Student: The target is the eIF-4F 25 kDa subunit from Trichinella, the protein that recognizes the mRNA cap. Its site here is a mostly helical surface bordered by loops and a short stretch of strand.

Target sequence: MEIVHSSDDSLESVSDPEYFLDQLYDERFTNSENGFEEEESGIESLYNFSLTDMVKHPLQHTWVLWYLTNDRKISWEDRLKEVASFNTVEDFWALYNFIQKASSLPNNSDFYYFKEGVRPMWEDPRNKNGGRWIIRIDRSEEGRVLDECWLDLVMAVLGEQFSGLGAEICGVAVNVRSKGHKVCLWTANADSDENREIGYMMHSLLDSASYVKFERHLE

Starting minibinder, 63 residues: MSAEEEREREYRYLLIYAKVYREFEAKREEIAEELGLDDEEITVILTKLLMPIASAIIREVDR

In silico complex, binder last:
Amino acid sequence: MEIVHSSDDSLESVSDPEYFLDQLYDERFTNSENGFEEEESGIESLYNFSLTDMVKHPLQHTWVLWYLTNDRKISWEDRLKEVASFNTVEDFWALYNFIQKASSLPNNSDFYYFKEGVRPMWEDPRNKNGGRWIIRIDRSEEGRVLDECWLDLVMAVLGEQFSGLGAEICGVAVNVRSKGHKVCLWTANADSDENREIGYMMHSLLDSASYVKFERHLE
Amino acid sequence: MSAEEEREREYRYLLIYAKVYREFEAKREEIAEELGLDDEEITVILTKLLMPIASAIIREVDR
Repeated sequence: MEIVHSSDDSLESVSDPEYFLDQLYDERFTNSENGFEEEESGIESLYNFSLTDMVKHPLQHTWVLWYLTNDRKISWEDRLKEVASFNTVEDFWALYNFIQKASSLPNNSDFYYFKEGVRPMWEDPRNKNGGRWIIRIDRSEEGRVLDECWLDLVMAVLGEQFSGLGAEICGVAVNVRSKGHKVCLWTANADSDENREIGYMMHSLLDSASYVKFERHLE
Repeated sequence: MSAEEEREREYRYLLIYAKVYREFEAKREEIAEELGLDDEEITVILTKLLMPIASAIIREVDR
């Protein structure tokens, strides 16, 4: 019996499977008029006006966006939401432009881009022997610093910019926190030479003046 | 084309999208003011119109 929250209106919003959408999607798209959801012929014809013959360019893998909500009244597992999957450059960009920037997320929220079939948790069989390469973004930095670092890492991973070592990569994460943010690259094998090389490439790829630090999932 | 060259092209396409969106984002306030649009209106319009523009640029680069 959950006595503490029996009269708390937050419990009712937690039971709604779509309550997290207000935190996830850019609020400028949640208005039906601004999101072009009300009109089939008028507004839809605007963004379909050219009869888009948009050629989609495949990515090497199918990736999944996950969102960790900051709702502290439910378990971590219930906070973790699978949002969408994609396997093309264009589908990634459509998704990325529709969702909030990392710098606009509430504290204690996360984004994850992980390979299809790999959950963004250390207990996943692909993650349990691995760890994370971490860049810390100081809370004093402007939100643009976080957002550029995050997007640059995401694009490098989706675009296989790790010299053929992509099989060792599980996914990427951004952890939004009041004490400072983290941008992370999750790798499958903590004790491999490939892992060390990936960390070097991450540091060299991202314009960070400090350093990247590796942390195993299992200590 | 080799697998390595194919991956480099795919990354290049990701970067083209990023460049297009970043350039227009830098001009967002000026464009919105001149067109009499609020932030939500300009965001929706630019986001939806810039995808076809970036796609067209990619097609021309590939020619």

How do the two fit together?

Tutor: Every structure and binding outcome here is a prediction, with no experimental measurement behind it. The binder has two helices. The first lays Y11, L14, Y17, A18 and Y21 across a largely nonpolar patch around target V89, W93 and M155. The second sets M51 against target M54, E90, W93 and A94, while its early turns reach target R28, F29 and N34. Each design is compared with the parent sequence, meaning the best one so far.

Student: Is binding to the target preserved in the Y11->R + L49->A + M51->G variant?

Tutor: No, predicted binding is greatly reduced. In the parent sequence, binder Y11 rests against target M155, A156, G159 and Q161, and binder M51 covers the patch by target W93, while binder L49 has no lasting contact. The variant has no reliable bound structure. Trading a ring for a charge may spoil packing, and glycine both removes a side chain and weakens helices, but no single mutation can be blamed.

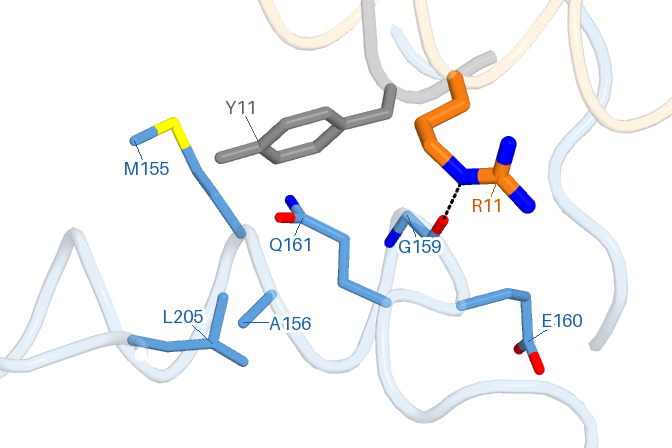
Binder Y11->R near target M155, A156, G159 and Q161, with the old side chain gray, the new one orange and target residues blue. Only one of the repeated predictions is pictured each time, with dashes for its possible hydrogen bonds; the text follows the consensus of the predictions, so the two can differ.

Student: Would L14->F + L15->G + Y17->F outcompete the parent sequence for the target?

Tutor: No, it is predicted to lose by a wide margin. Binder L14 normally nestles among target V89, F92, M155 and L158, binder L15 meets target M155, and binder Y17 hydrogen-bonds to target E90. The mutations enlarge the first side chain, delete the second and strip the hydroxyl from the third. Any of these could hurt, and the variant cannot be placed with confidence.

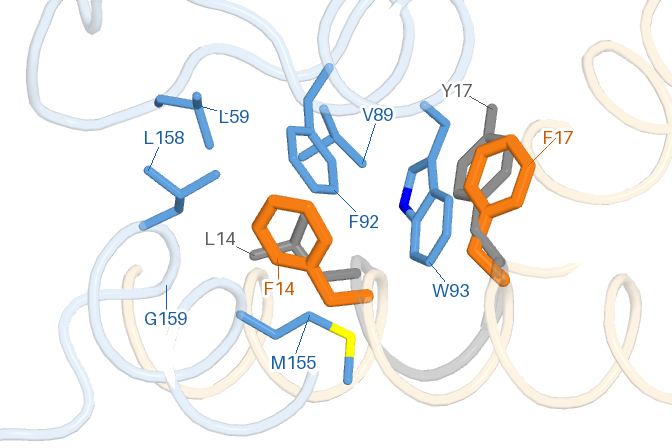
Binder L14->F and Y17->F, with target V89, F92, W93, M155 and L158.

Student: Does L14->V alone represent an improvement in binding?

Tutor: No, a large predicted regression. The contacts of binder L14 with target V89, F92, M155 and L158 give way to an uncertain placement of the whole binder. Valine is still hydrophobic, but it is shorter and branches next to the backbone, so it probably reaches less deeply into that pocket and suits the helix less well.

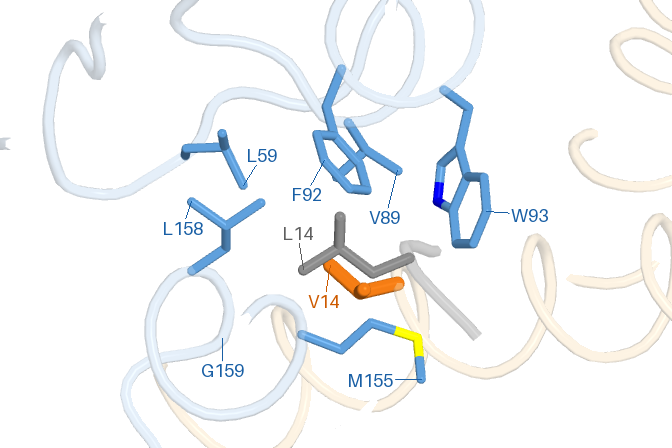
Binder L14->V among target V89, F92, M155 and L158.

Student: Would E40->R bind weaker than the parent sequence, or stronger?

Tutor: Probably neither; the predictions are roughly equal, so the starting design remains the parent sequence. Binder E40 hydrogen-bonds to target N34, whereas the arginine lies against target R28. Binder E10 also gains a hydrogen bond to target Q60. Tolerance of a charge reversal suggests that the original bond contributes little.

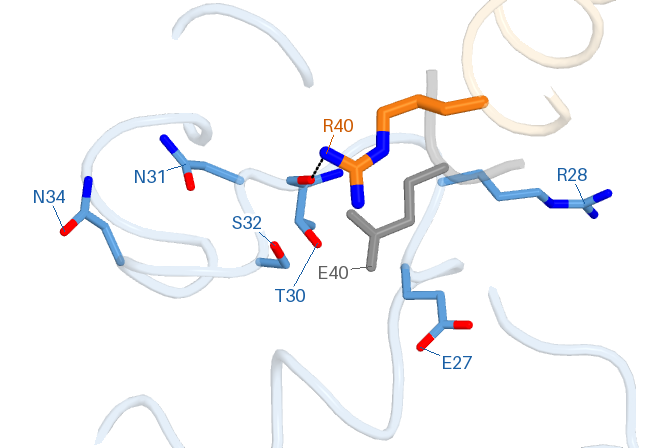
Binder E40->R near target E27, R28 and N34.

Student: Is binding preserved with L50->Q?

Tutor: Preserved and greatly improved, in the prediction, and this design becomes the parent sequence. Binder L50 has no stable partner on the target, but glutamine hydrogen-bonds to target N97. Nearby, binder Y21 moves its packing from target N97 to Y96, and binder E25 gains a salt bridge with target K101. An amide can both donate and accept hydrogen bonds, which likely suits this polar rim better than leucine does.

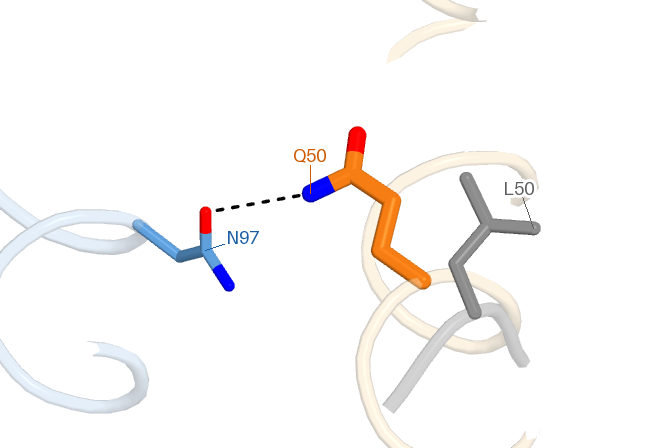
Binder L50->Q beside target N97.

Student: Would E41->S outcompete this parent sequence?

Tutor: Plausibly not; as modelled they look evenly matched, and the mutation is not kept. Binder E41 makes no consistent contact and serine only grazes target N34, so little changes at the interface.

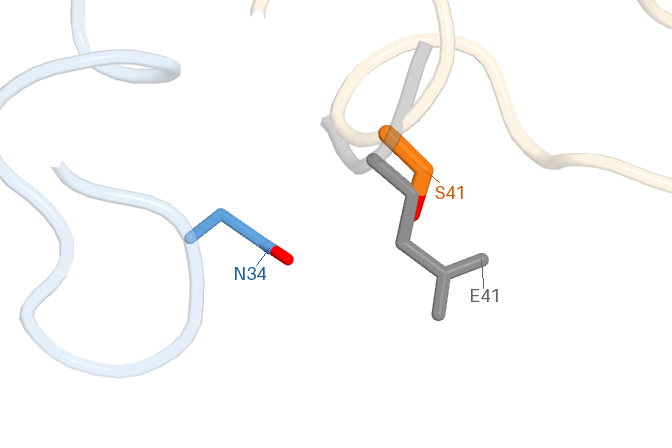
Binder E41->S beside target N34.

Student: Does Y11->E + Y21->D + D62->S improve binding?

Tutor: No, the computed result is a severe regression. Binder Y11 had covered target M155, G159 and Q161, and binder Y21 had leaned on target W93 and Y96, while binder D62 merely brushed target H57. No dependable complex emerges for the variant. Putting acids in place of two rings on a largely nonpolar surface is a likely cause, though the mutations are not separated here.

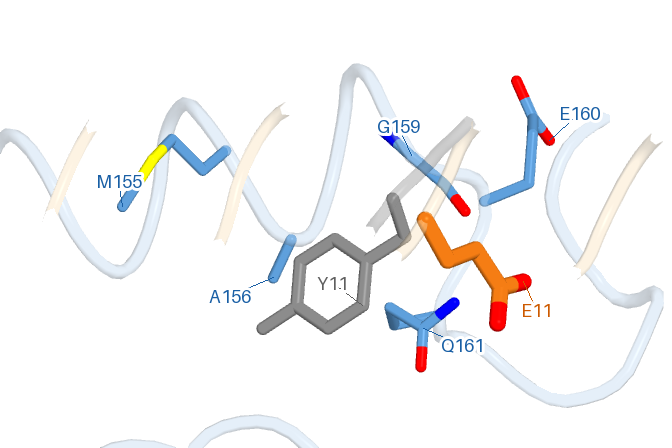
Binder Y11->E, with the variant laid onto the earlier design's pose, near target M155, G159, E160 and Q161.

Student: Would Y21->M bind weaker or stronger?

Tutor: Weaker, most likely, by the prediction. Binder Y21 contacts both W93 and Y96 of the target, while methionine keeps only W93. The salt bridge from binder E25 to target K101 also disappears. A broad, rigid ring seems to span these two aromatic residues better than a flexible chain.

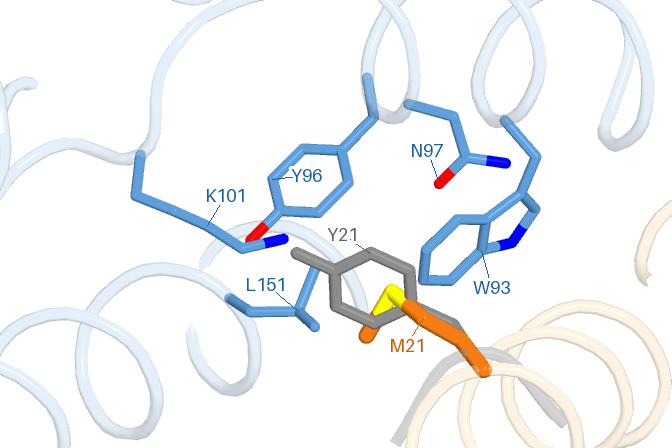
Binder Y21->M with target W93, Y96, N97 and K101.

Student: Is binding preserved in the I58->N variant?

Tutor: No, it is expected to fall sharply. Both side chains make only glancing contact with target H57 and E90. Elsewhere, binder E10 gains contact with target P58 and L59, binder Y13 gains a hydrogen bond to target H57, and the backbone of binder L14 loses one to target W93. These changes do not readily explain so large a drop. Asparagine may destabilize the binder's own helix or core, but that is conjecture.

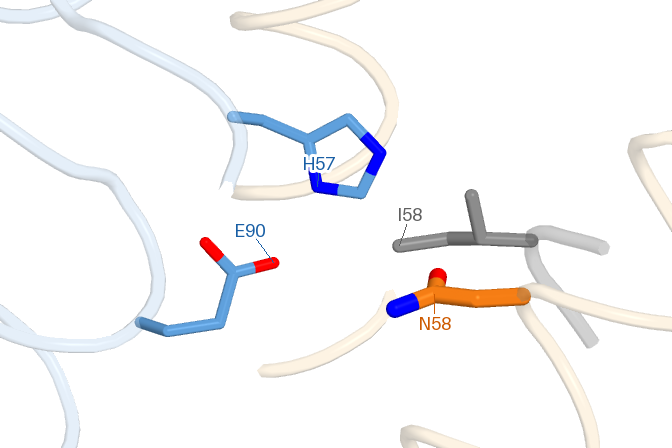
Binder I58->N near target H57 and E90.

Student: Would P52->I outcompete the parent sequence?

Tutor: Yes, plausibly it would: predicted binding is better, and the mutation is carried forward. Binder P52 touches target M54, whereas isoleucine sits against the ring of target F49, and binder E10 picks up contact with target Q60. The gain may come from hydrophobic packing, from removing a proline inside a helix, or both. The backbone bond from binder L14 to target W93 is lost here too, so its loss alone is unlikely to explain I58->N.

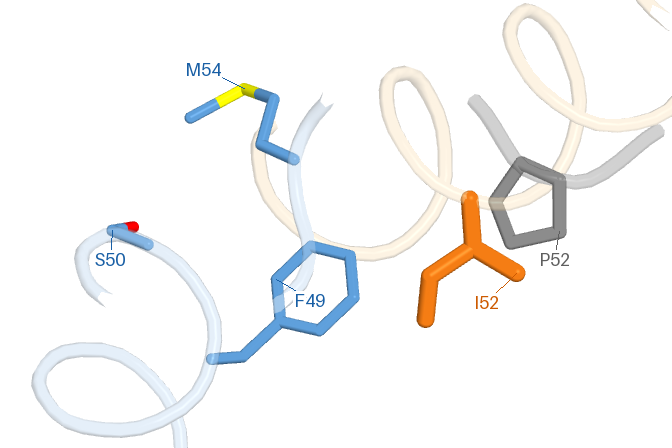
Binder P52->I with target F49, S50 and M54.

Student: Does L14->Y represent an improvement?

Tutor: No, a major regression in predicted binding. Leucine fits among target V89, F92, M155 and L158, while the tyrosine variant finds no convincing placement. Its ring and hydroxyl are probably too bulky and polar. Since the smaller valine also fares badly, this pocket appears to select for shape as well as hydrophobicity.

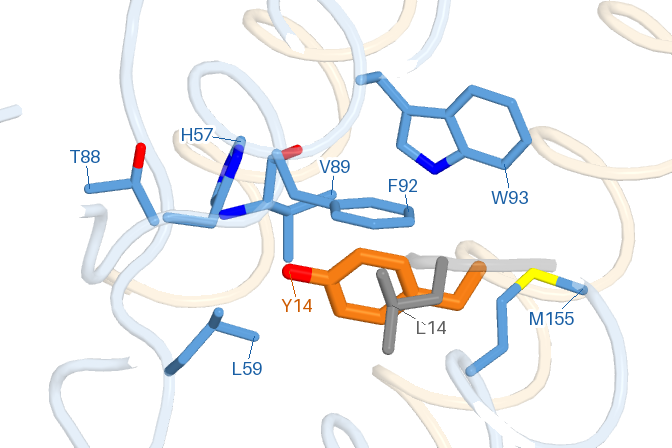
Binder L14->Y, with the variant laid onto the earlier design's pose, among target V89, F92, W93 and M155.

Student: Would E25->Q bind weaker than the parent sequence, or stronger?

Tutor: Probably neither; computed binding is about equal, and binder E25 stays. Its salt bridge with target K101 dwindles to a faint contact with glutamine. Binder Y21 exchanges target L151 for N97, and binder R7 reaches target Q60. The bridge looks dispensable, which suggests that Y21->M suffers mainly from losing its ring.

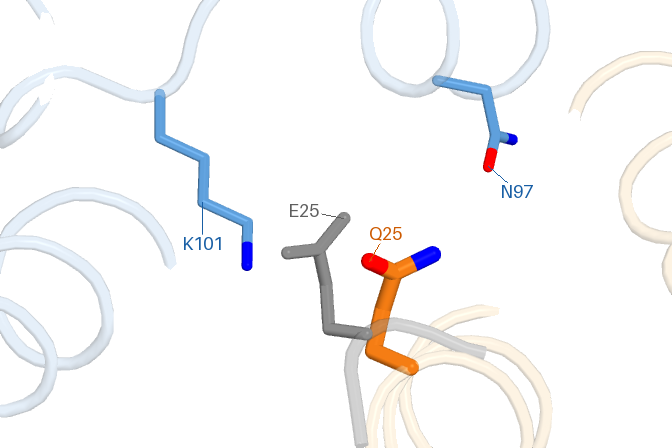
Binder E25->Q near target N97 and K101.

Student: Is binding preserved with E10->I + I45->L + I53->K?

Tutor: Preserved and improved, according to the prediction, making this the new parent sequence. Binder E10 had rested on target L59 and Q60, while isoleucine lightly skims target H57, P58, L59 and V89. Binder positions 45 and 53 have no persistent target contact before or after. The pose shifts, binder Y21 trades target L151 for N97, and binder K48 loses a hydrogen bond to target S45. A nonpolar residue may suit the surroundings of binder position 10, but the contacts give no clear explanation, and the credit belongs to the set.

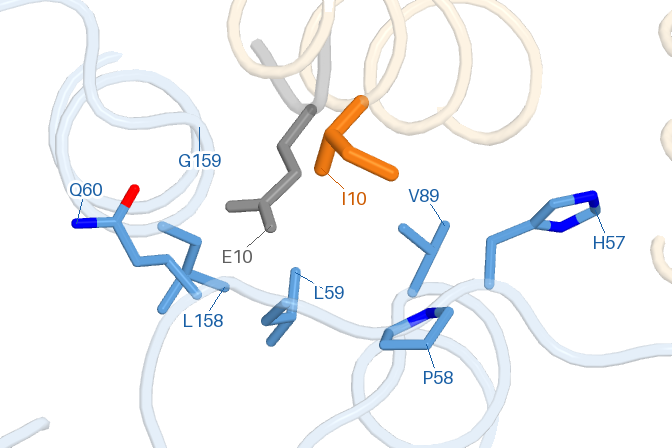
Binder E10->I beside target H57, P58, L59, Q60 and V89.

Student: Would G36->Y outcompete that design?

Tutor: Plausibly not; they are evenly matched in the predictions, so glycine stays. Binder position 36 lies in the loop between the helices, and neither residue holds a contact with the target. The added ring apparently has nothing to grip.

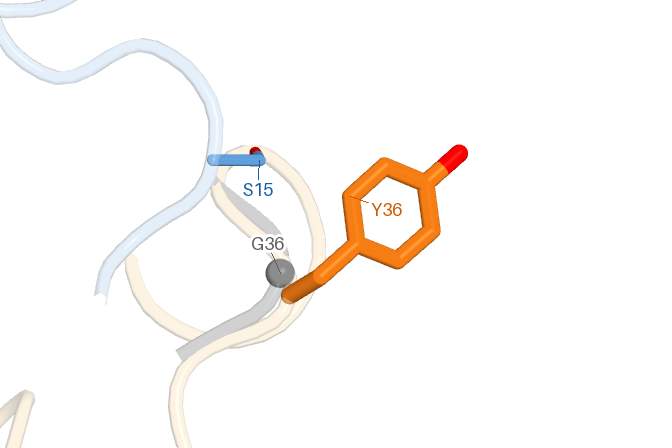
Binder G36->Y, with the old binder laid onto the new pose and target S15 drawn.

Student: Does R22->E improve binding?

Tutor: No; predicted binding is neither better nor worse, and the parent sequence stands. Binder R22 forms salt bridges with target E148 and D152. Glutamate has no regular partner, and the pose shifts. Such bridges may yield little net benefit because water also solvates the charges well, or the shift may compensate for their loss.

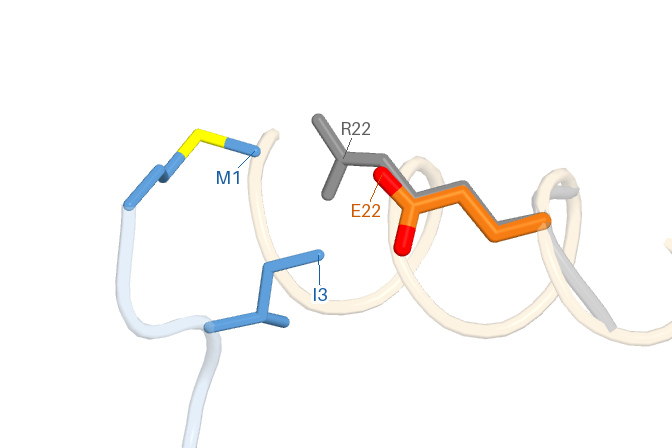
Binder R22->E, with the old binder laid onto the new pose and target M1 and I3 drawn.

Student: Would M51->L bind weaker or stronger?

Tutor: Probably neither; the two are modelled as roughly equal, and methionine is retained. Binder M51 contacts target F49, M54, E90, W93 and A94. Leucine keeps F49, M54 and E90, so a somewhat shorter hydrophobic side chain seems sufficient here.

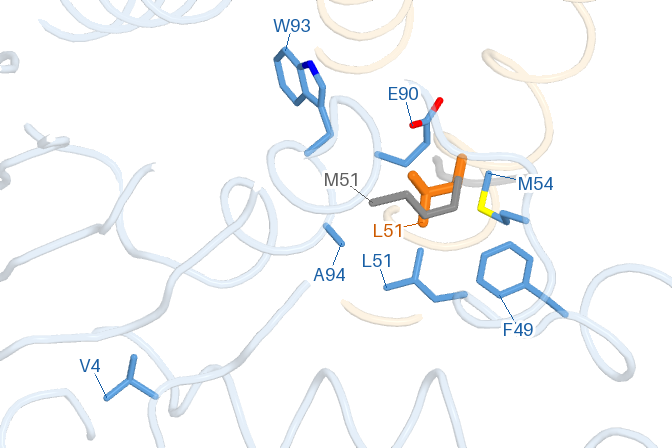
Binder M51->L with target F49, M54, E90, W93 and A94.

Student: Which design comes out best overall?

Tutor: The one carrying E10->I + I45->L + L50->Q + P52->I + I53->K. It is predicted to bind far better than the start, with a confidently modelled interface. Its second helix now lies along target L46, F49, N97 and F98, in place of the starting contacts around target R28 and N34.

Its sequence: MSAEEERERIYRYLLIYAKVYREFEAKREEIAEELGLDDEEITVLLTKLQMIKASAIIREVDR

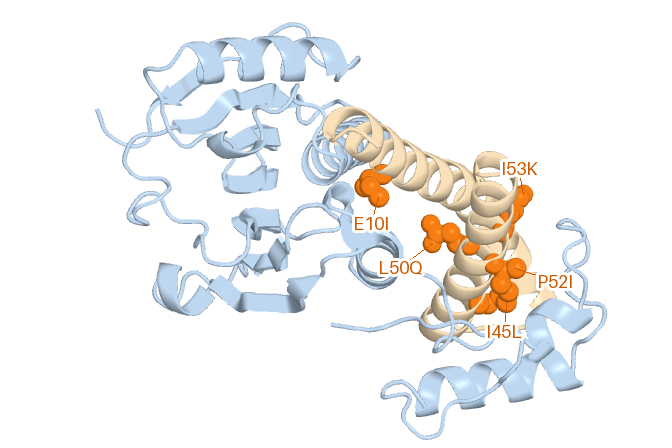
The whole final complex, with the target pale blue, the binder pale orange and side chains that differ from the start as orange spheres.

Student: So what does this target want from a binder?

Tutor: The predictions favor a hydrophobic helix face over target V89, F92, W93 and M155. They prefer leucine at binder position 14 and an aromatic ring at 21 to reach target W93 and Y96. Binder Y11 and Y17 extend that face, though they are changed only alongside other residues. On the second helix, they favor glutamine at 50 to pair with target N97, isoleucine at 52 against target F49, and methionine or leucine at 51. Binder I10, L45 and K53 are favored as a group.

They argue against valine or tyrosine at binder position 14, asparagine at 58 despite its slight contact, and combinations that replace interface hydrophobics with charges or glycine. The individual changes to binder charges at 22, 25, 40 and 41 make little predicted difference, so close nonpolar fit and a well-placed amide appear to matter more than salt bridges at the edge.